# Antibody recognition of a bacterial CdiA-CT RNase A domain

The target was a CdiA-CT RNase A domain-containing protein from Enterobacterales.

Target sequence: MKIWGHAIRGHVGKINAQLLARFEADPKIRASSTFTDMKTADWAIGNGVAANQDKISAFMAGSDTRIILNYESSTNIGRVIYKGQTKSIDSNKVVIVIDKDPLMPNGYRIQTAYPR

Starting antibody Fv, numbered sequentially along each chain: VH: EVQLQESGPSLVKPSQTLSLTCSVTGDSVSSGDWSWIRKFPGNKLEYMGYIFSKGLPIYHPSLKSRISITRDTSKNQYYLQLNSVTTEDTATYYCARLDKGYWGQGTSVTVSS VL: DIVLTQSPATLSVTPGDSVSLSCRASQSLSDYLHWYQQKSHESPRLLIKYVSESLSGIPSRFSGSGSGTDFTLSINSVETEDFGMYFCQQSKDLPLTFGGGTKLEIK

Predicted complex (target, then binder):
């Protein structure tokens, strides 16, 4: 819980100017997004992990070291700006990237997460 | 409360297989992550790989073709096999539960003819 | 693989000196940088995890700082039991990697 707060900090509570600046900093990205706030991010990620337990269990049993999970919330959890646009769109969809990590009690960590 | 202890030969000839055992007490090898790490002469540490309680092992890419990490839950032990050793495999070998900070005392292995 | 470069390779100091040990990463680690101490004939001992989080029982003279690719372990007023090897270790990506170490020795 604490550790993923640091990992997702760049995707939480950002204003549109900050989201737009990311396209200049990394021209390869197609979207720039933010969770509404840390409480919303924590809730969305927690629910996304819970909804994907079967996939996580299969991932931990296999040989891949990274899995990308998707979760669709019943409510909006953040905003996305697509490349070429200046206005954000509300989003209820969350991407969660999980890496295997033998220093974590459960053997994995949230590497990053963001709305899309 | 948790103890890890490495055991195995201290001398192995080149081209042979190095086989080590980690005996665990106070915790279960069927839970968590169980690692092998080695320290070369000159104090360089190398993470070799680990086995997750319900998963396949994950290996350092440079060792993947010749390493095997396995476990035996009935004996509460896990194992390292390193095939086709050379003198460059001379090191002190440690077993560890990294998330809890538990390390064995280490076992010195020399590869020499 | 993420390369960790520790400097200096050796630090010779007198007990009571304060020192700083450097660890530089080949790419950003976020917070996934840890520090170990290893004295002669002992196993590595975890001092600091996640850049600055001290483990229970670690003397307060040890502290960690840094961000991105540059990290520091500080020892305020070195004591005789502190001499030995210090390693940084990253858990950002697999495989886990260690720095080459800094030897802290008595002058």
């Amino acid at each position: 819980m604490k550790i993923w707060g640091h990992a997702i900090r760049g995707h939480v509570g950002k204003i549109n100017a900050q989201l737009l600046a990311r396209f200049e900093a990394d021209p390869k990205i197609r979207a720039s997004s933010t969770f509404t706030d840390m409480k919303t991010a924590d809730w969305a990620i927690g629910n996304g992990v819970a909804a994907n337990q079967d996939k996580i269990s299969a991932f931990m049993a296999g040989s891949d070291t990274r899995i990308i999970l998707n979760y669709e919330s019943s409510t909006n959890i953040g905003r996305v700006i697509y490349k070429g646009q200046t206005k954000s769109i509300d989003s209820n969809k969350v991407v969660i990237v999980i890496d295997k990590d033998p220093l974590m009690p459960n053997g994995y960590r949230i590497q990053t997460a963001y709305p899309r | 409360e948790v103890q890890l202890q490495e055991s195995g030969p201290s001398l192995v000839k080149p081209s042979q297989t190095l086989s080590l055992t980690c005996s665990v007490t106070g915790d279960s090898v069927s839970s968590g992550d169980w690692s092998w790490i080695r320290k070369f002469p000159g104090n360089k540490l190398e993470y070799m790989g680990y086995i997750f309680s319900k998963g396949l092992p994950i290996y350092h890419p440079s060792l993947k073709s010749r390493i095997s990490i396995t476990r035996d839950t009935s004996k509460n032990q896990y194992y390292l096999q390193l095939n086709s050793v050379t003198t460059e495999d001379t090191a002190t070998y440690y077993c560890a539960r990294l998330d809890k900070g538990y390390w064995g005392q280490g076992t010195s292995v020399t590869v020499s003819s | 693989d993420i390369v960790l470069t520790q400097s200096p390779a050796t630090l010779s100091v007198t007990p009571g000196d304060s020192v700083s040990l450097s660890c530089r990463a080949s790419q950003s680690l976020s917070d996934y940088l840890h520090w170990y101490q290893q004295k002669s004939h002992e196993s590595p001992r975890l001092l600091i995890k996640y850049v600055s989080e001290s483990l229970s029982g670690i003397p307060s003279r040890f502290s960690g700082s840094g961000s991105g690719t540059d990290f520091t372990l500080s020892i305020n007023s070195v004591e005789t039991e502190d001499f030995g090897m210090y390693f940084c270790q990253q858990s950002k990506d697999l495989p886990l990697t260690f720095g080459g170490g800094t030897k802290l020795e008595i002058k």

All structures and binding outcomes described here were computed, not measured.

## 1. VH 52, VL 92 and VL 94

VH F52->N + VL K92->Q + VL L94->H was predicted to have essentially no effect on binding. In CDR-H2, F52 had rested against target M60, N106 and G107; asparagine traded that packing for a hydrogen bond to the M60 backbone. In CDR-L3, Q92 kept the backbone hydrogen bond to target R109, and H94 lay against target T65 as leucine had. VH I58 lost touch with target S63. Gains and losses may have cancelled, and the starting design remained the current lead.

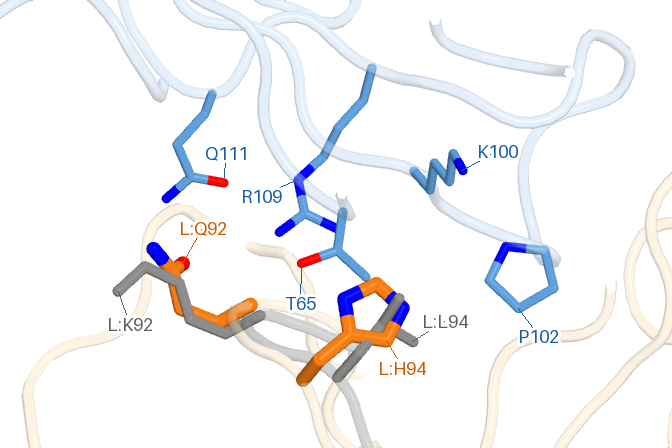
VL L94->H and VL K92->Q near target T65, K100 and R109, with old side chains gray, new ones orange and target residues blue. Here and below, any dashes link polar atoms that lie close in one sampled model; the text follows the consensus of the predictions, so the two can differ.

## 2. VH 54

With VH K54->G introduced, the predicted affinity for the target fell. This CDR-H2 lysine had only grazed target A61, so its contacts do not explain why the variant could not be placed reliably. Glycine may have made the loop too flexible. The lysine stayed.

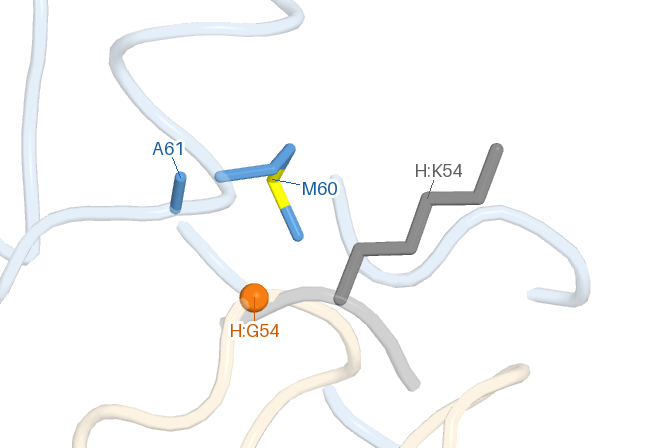
VH K54->G beside target M60 and A61.

## 3. VH 52, VH 55 and VH 56

The combination VH F52->V + VH G55->V + VH L56->S was expected to weaken affinity. Its binding geometry was uncertain. In the current lead, F52 covered target M60, N106 and G107, G55 skimmed M60 and A61, and L56 packed on G62 while forming a main-chain hydrogen bond with A61. Valine offers less surface than phenylalanine and tolerates fewer backbone shapes than glycine, so CDR-H2 may have lost its fit. None of the swaps was kept.

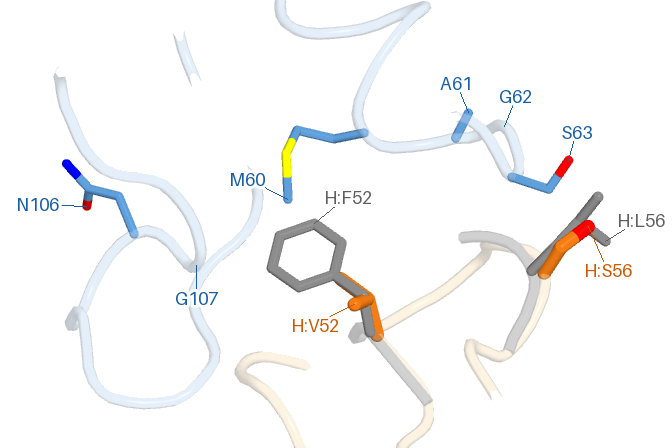
VH F52->V and VH L56->S with target M60, A61, G62, N106 and G107.

## 4. VL 32, VL 50 and VL 91

VL Y32->F + VL Y50->N + VL S91->D was predicted to weaken binding greatly. No dependable model of the complex emerged. Y32 had lain against target R109 and Y50 against target I3, while S91 touched target L103 and made a backbone hydrogen bond to R109. Losing an aromatic ring and placing a charge beside leucine were both plausible costs, but the swaps could not be judged separately. All were discarded.

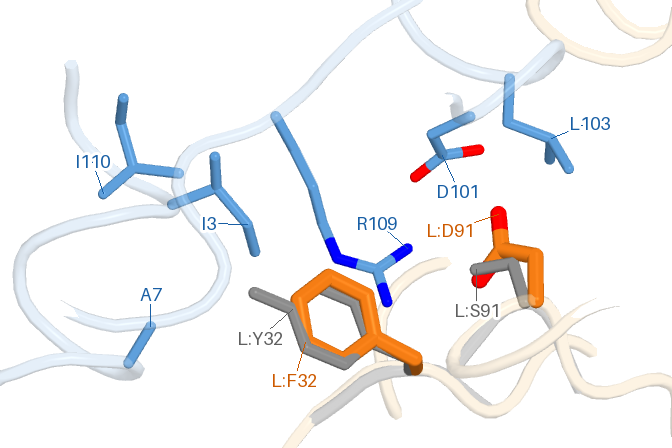
VL Y32->F and VL S91->D, laid onto the earlier design's pose, near target I3, L103 and R109.

## 5. VH 99

With VH D99->S introduced, the computed affinity rose. The CDR-H3 aspartate had pressed against target L103 and M104, whereas serine touched only L103. Less contact thus accompanied a better prediction. A carboxylate is costly to strip of water, and these nonpolar neighbors offered little in return, so a small neutral residue probably suited them better. This candidate became the current lead.

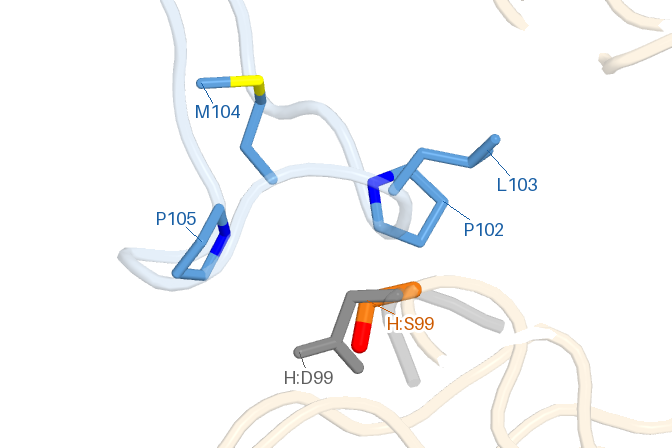
VH D99->S beside target P102, L103, M104 and P105.

## 6. VH 33, VH 52 and VL 31

The set VH D33->V + VH F52->L + VL D31->S was expected to reduce affinity sharply. The variant found no trustworthy placement. The swaps altered the CDR-H1 residue resting on target P102, replaced the ring over M60, N106 and G107, and removed the CDR-L1 carboxylate that hydrogen-bonded to target H6. With separate patches disturbed at once, no single swap could be blamed. The current lead stood.

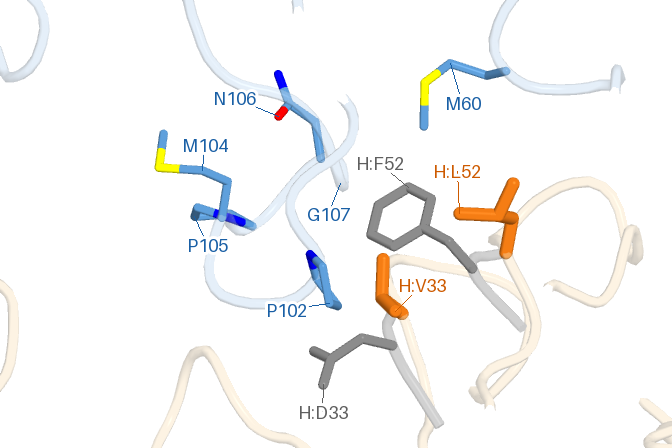
VH F52->L and VH D33->V near target M60, P102, N106 and G107.

## 7. VH 99, VL 31 and VL 92

VH S99->T + VL D31->G + VL K92->Q weakened predicted binding. T99 exchanged serine's packing on target L103 for a hydrogen bond to the P102 backbone, and VL Y50 gained one to the L103 backbone. Q92 preserved the link to target R109. G31, however, made no lasting contact, where aspartate had both touched and hydrogen-bonded to target H6. That loss may have outweighed the new bonds, though the bulkier threonine could also have contributed. The candidate was set aside.

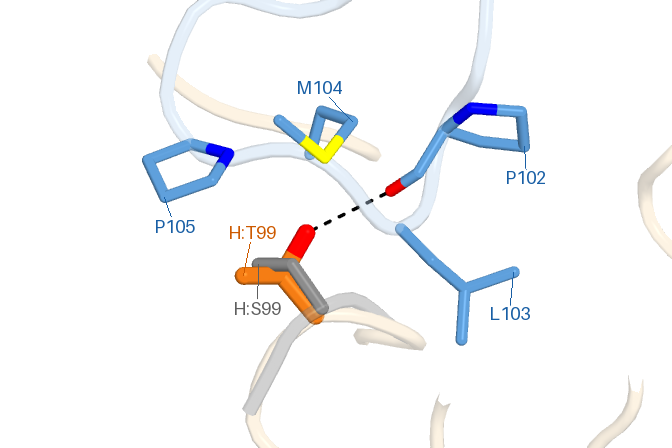
VH S99->T alongside target P102, L103 and M104.

## 8. VH 58

With VH I58->T introduced, the modelled affinity dropped. This CDR-H2 isoleucine had packed against target S63, while threonine held no consistent contact. Both residues branch at the beta carbon, so the difference probably lay in isoleucine's greater reach and nonpolar surface. Isoleucine was retained.

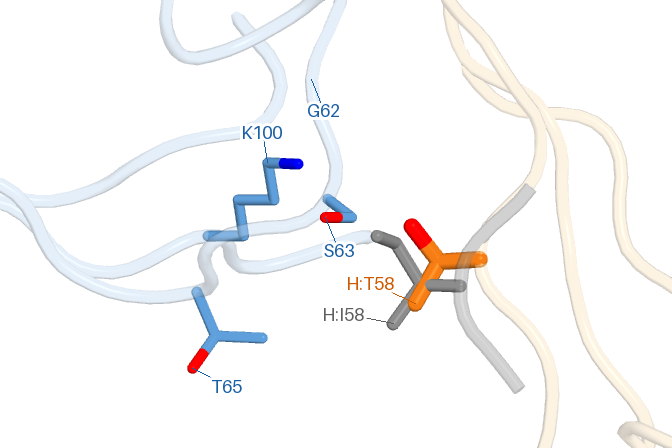
VH I58->T near target G62, S63, T65 and K100.

## 9. VH 50, VL 91 and VL 92

The combination VH Y50->D + VL S91->Y + VL K92->N was expected to weaken affinity severely. Its orientation on the target was unresolved. VH Y50 had packed on target P102, and both VL residues had made backbone hydrogen bonds to target R109. Aromatic rings pair well with proline, a role aspartate cannot fill, and a tyrosine at VL 91 may have crowded the interface. The current lead was unchanged.

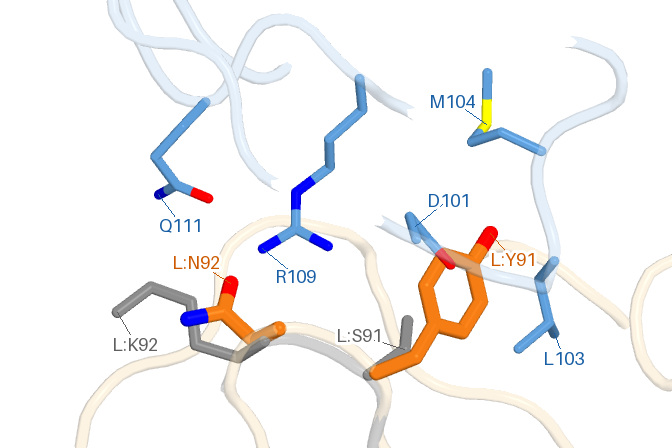
VL S91->Y and VL K92->N, laid onto the earlier design's pose, near target L103, R109 and Q111.

## 10. VL 92

VL K92->Q was predicted to leave binding about the same. Glutamine made the same backbone hydrogen bond to target R109 as lysine. Because that bond used the binder's main chain, the side chain's charge apparently mattered little. This also suggested that the loss in candidate 7 came from its other swaps. Lysine remained.

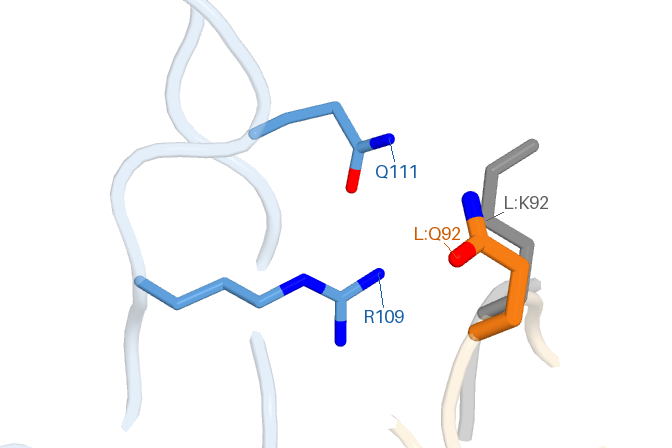
VL K92->Q next to target R109 and Q111.

## 11. VH 33, VH 55 and VH 56

With VH D33->S + VH G55->N + VH L56->V introduced, the predicted affinity held roughly steady. S33 kept the packing on target P102 and added a hydrogen bond to its backbone. N55 settled against target M60 and A61, which glycine had only brushed, and bonded to the M60 backbone. V56 still touched target G62 but lacked the main-chain bond to A61. VL S91, K92 and L94 gained packing on target L103, Q111 and K100, respectively. The added contacts brought no clear benefit, perhaps because new hydrogen bonds largely replace those to water. The swaps were not adopted.

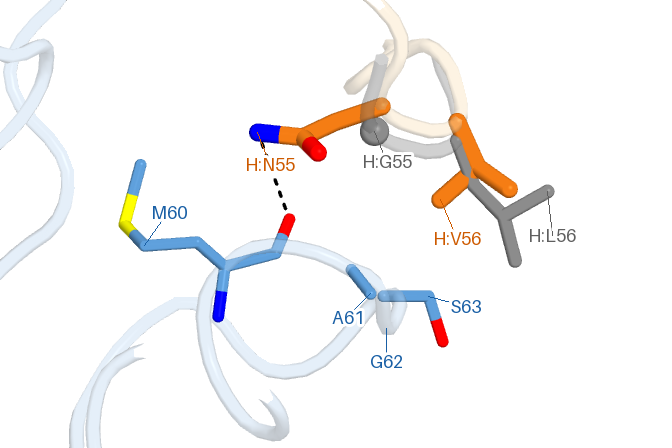
VH L56->V and VH G55->N along target M60, A61, G62 and S63.

## 12. VH 50, VH 99 and VL 91

The set VH Y50->F + VH S99->P + VL S91->T was expected to lower affinity substantially. The complex could not be modelled with confidence. The original residues had met target P102, L103 and R109, respectively. Proline restricts the backbone and removes its amide hydrogen, so it may have distorted CDR-H3. The lost tyrosine hydroxyl and the added methyl at VL 91 were also possible causes. All three swaps were dropped.

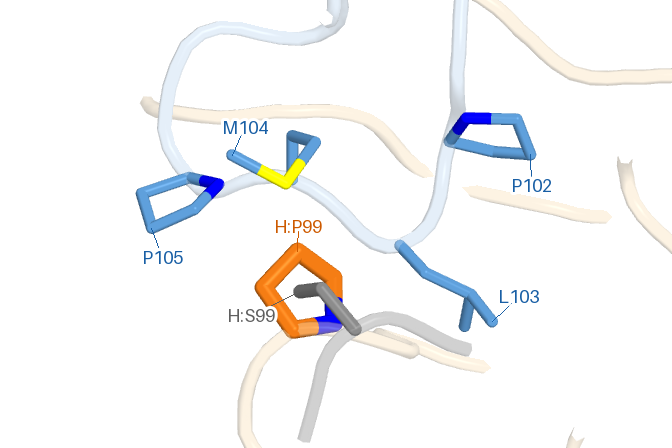
VH S99->P near target P102, L103 and M104.

## 13. VH 50, VH 58 and VL 32

VH Y50->G + VH I58->G + VL Y32->W was predicted to impair binding heavily. No convincing arrangement was found. The glycines removed the side chains that had packed on target P102 and S63, while tryptophan enlarged the ring beside target R109. The VH 58 swap echoed the loss seen with threonine, although its share here was unknown. The current lead was kept.

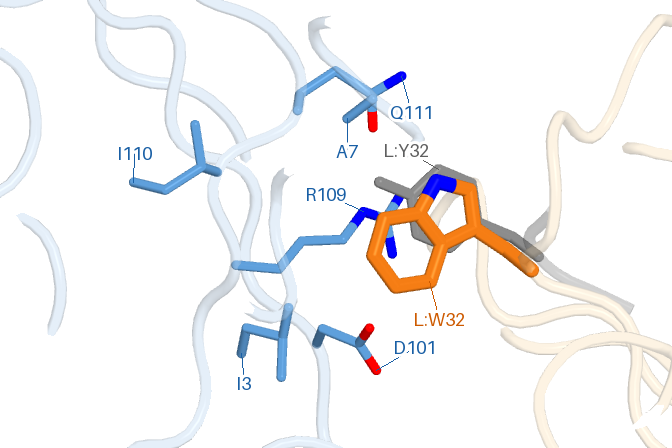
VL Y32->W near target I3, A7, D101 and R109.

## 14. VH 52, VH 58 and VL 92

With VH F52->Y + VH I58->S + VL K92->H introduced, the computed affinity fell steeply. Where this variant would sit was unclear. Tyrosine added a hydroxyl to the ring facing target M60, N106 and G107, serine shortened the residue reaching S63, and histidine replaced the lysine whose backbone held R109. A short polar residue at VH 58 had already proved unfavorable, but the other swaps may have deepened the loss. None was carried forward.

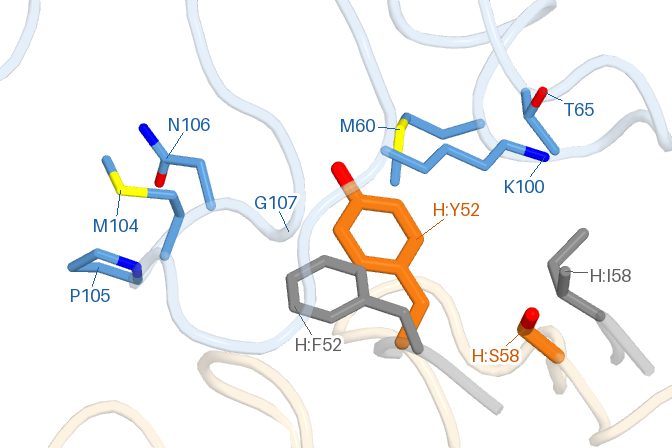
VH F52->Y and VH I58->S with target M60, T65, K100, N106 and G107.

## 15. VH 52, VH 56 and VL 94

The combination VH F52->H + VH L56->G + VL L94->H was expected to improve affinity. H52 kept the packing on target M60 but left N106 and G107. G56 only skimmed target M60, A61 and G62, giving up leucine's packing and the main-chain bond, while VH K54 now rested on M60 and A61. VL H94 still touched target T65 and added a hydrogen bond to the K100 backbone. VH S99 also gained a main-chain bond with target P102. Smaller side chains may have let CDR-H2 settle differently, but no swap could be credited alone. The candidate became the current lead.

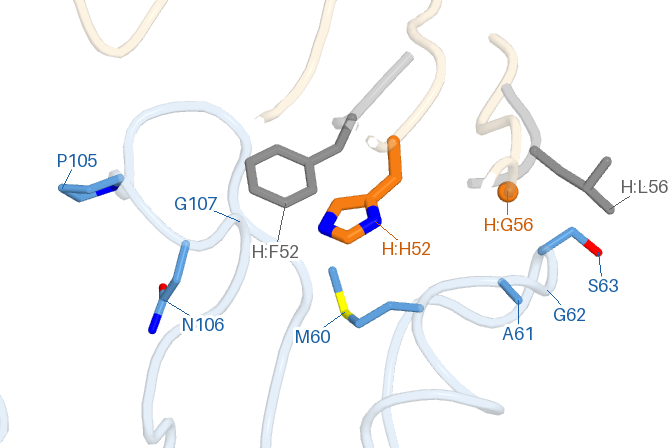
VH F52->H and VH L56->G beside target M60, A61, G62, N106 and G107.

## 16. VL 31

VL D31->E had no appreciable effect on predicted binding. In the current lead, the aspartate only just reached target H6. Glutamate, longer by one methylene, packed against it, but that closer contact was apparently not enough by itself. The swap was not taken up.

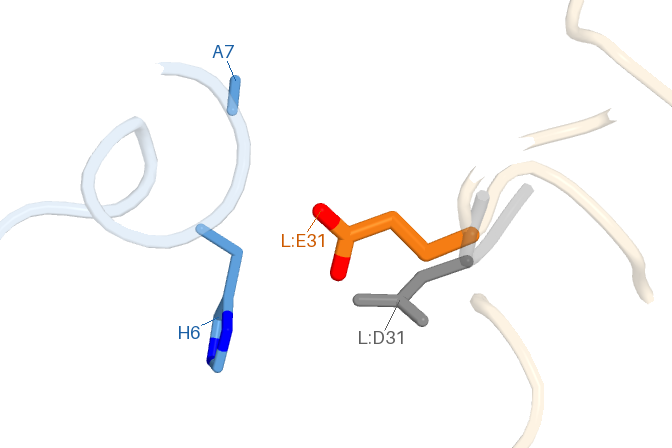
VL D31->E near target H6 and A7.

## 17. VH 33, VH 52 and VL 31

With VH D33->V + VH H52->N + VL D31->E introduced, the predicted affinity rose. V33 packed on target P102 as aspartate had, now without a charge, and framework residue VH Y47 joined it there. N52 kept the packing on target M60 and added a hydrogen bond to its backbone. E31 both touched and hydrogen-bonded to target H6. Hydrogen bonds to the target backbone were lost between VH S99 and P102, VL K49 and L103, and VL H94 and K100.

A more nonpolar setting for the proline may have helped, but the gain belonged to the set. Each new residue had appeared earlier in a neutral or unfavorable candidate, which suggests that context mattered. All three swaps were kept.

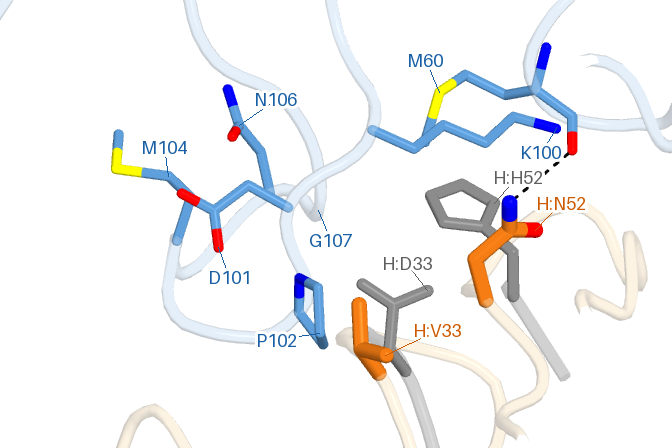
VH D33->V and VH H52->N with target M60, D101, P102 and M104.

## The resulting design

Candidate 17 was the best overall, with a confidently modelled interface and predicted binding far better than at the start. It carried VH D33->V + VH F52->N + VH L56->G + VH D99->S + VL D31->E + VL L94->H.

Final sequence: VH: EVQLQESGPSLVKPSQTLSLTCSVTGDSVSSGVWSWIRKFPGNKLEYMGYINSKGGPIYHPSLKSRISITRDTSKNQYYLQLNSVTTEDTATYYCARLSKGYWGQGTSVTVSS VL: DIVLTQSPATLSVTPGDSVSLSCRASQSLSEYLHWYQQKSHESPRLLIKYVSESLSGIPSRFSGSGSGTDFTLSINSVETEDFGMYFCQQSKDHPLTFGGGTKLEIK

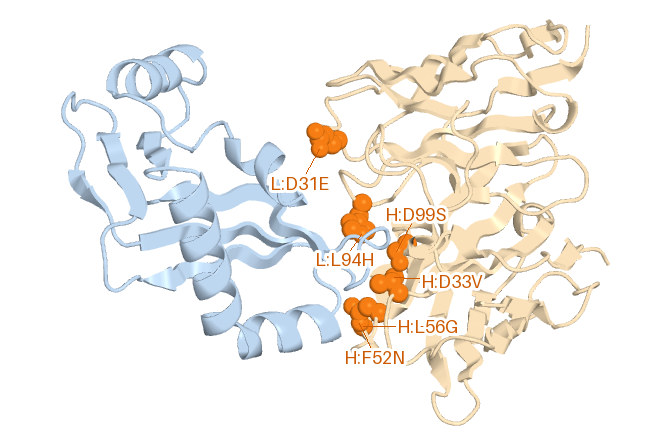
The whole final complex, with the target pale blue, the binder pale orange and side chains that differ from the start as orange spheres.

## What the predictions favor

At the target's P102–M104 loop, the predictions favored aromatic and other uncharged side chains. VH V33, Y47 and Y50 and VL L96 surrounded P102, while VH L98 and S99 and VL H34 met L103. VL Y50 packed on target I3, L103 and M104 and hydrogen-bonded to D101. The clearest single gain came from small, neutral serine in place of aspartate at VH 99.

Along target M60–T65, they favored long nonpolar isoleucine at VH 58 and lysine over glycine at VH 54. Asparagine or histidine at VH 52, glycine at VH 56 and histidine at VL 94 did well, though only in combinations. Target R109 was held by VL Y32 and the backbone of VL 91 and 92, with lysine and glutamine equally acceptable at 92. Target H6 paired with an acidic side chain at VL 31.

The predictions argued against shortening VH 58, removing the VH 54 side chain or leaving a carboxylate at VH 99. Every candidate that altered VH Y50, VL Y32 or VL S91 fared far worse, always alongside other swaps, so these residues are safest preserved. Extra contacts alone were no assurance of stronger predicted binding.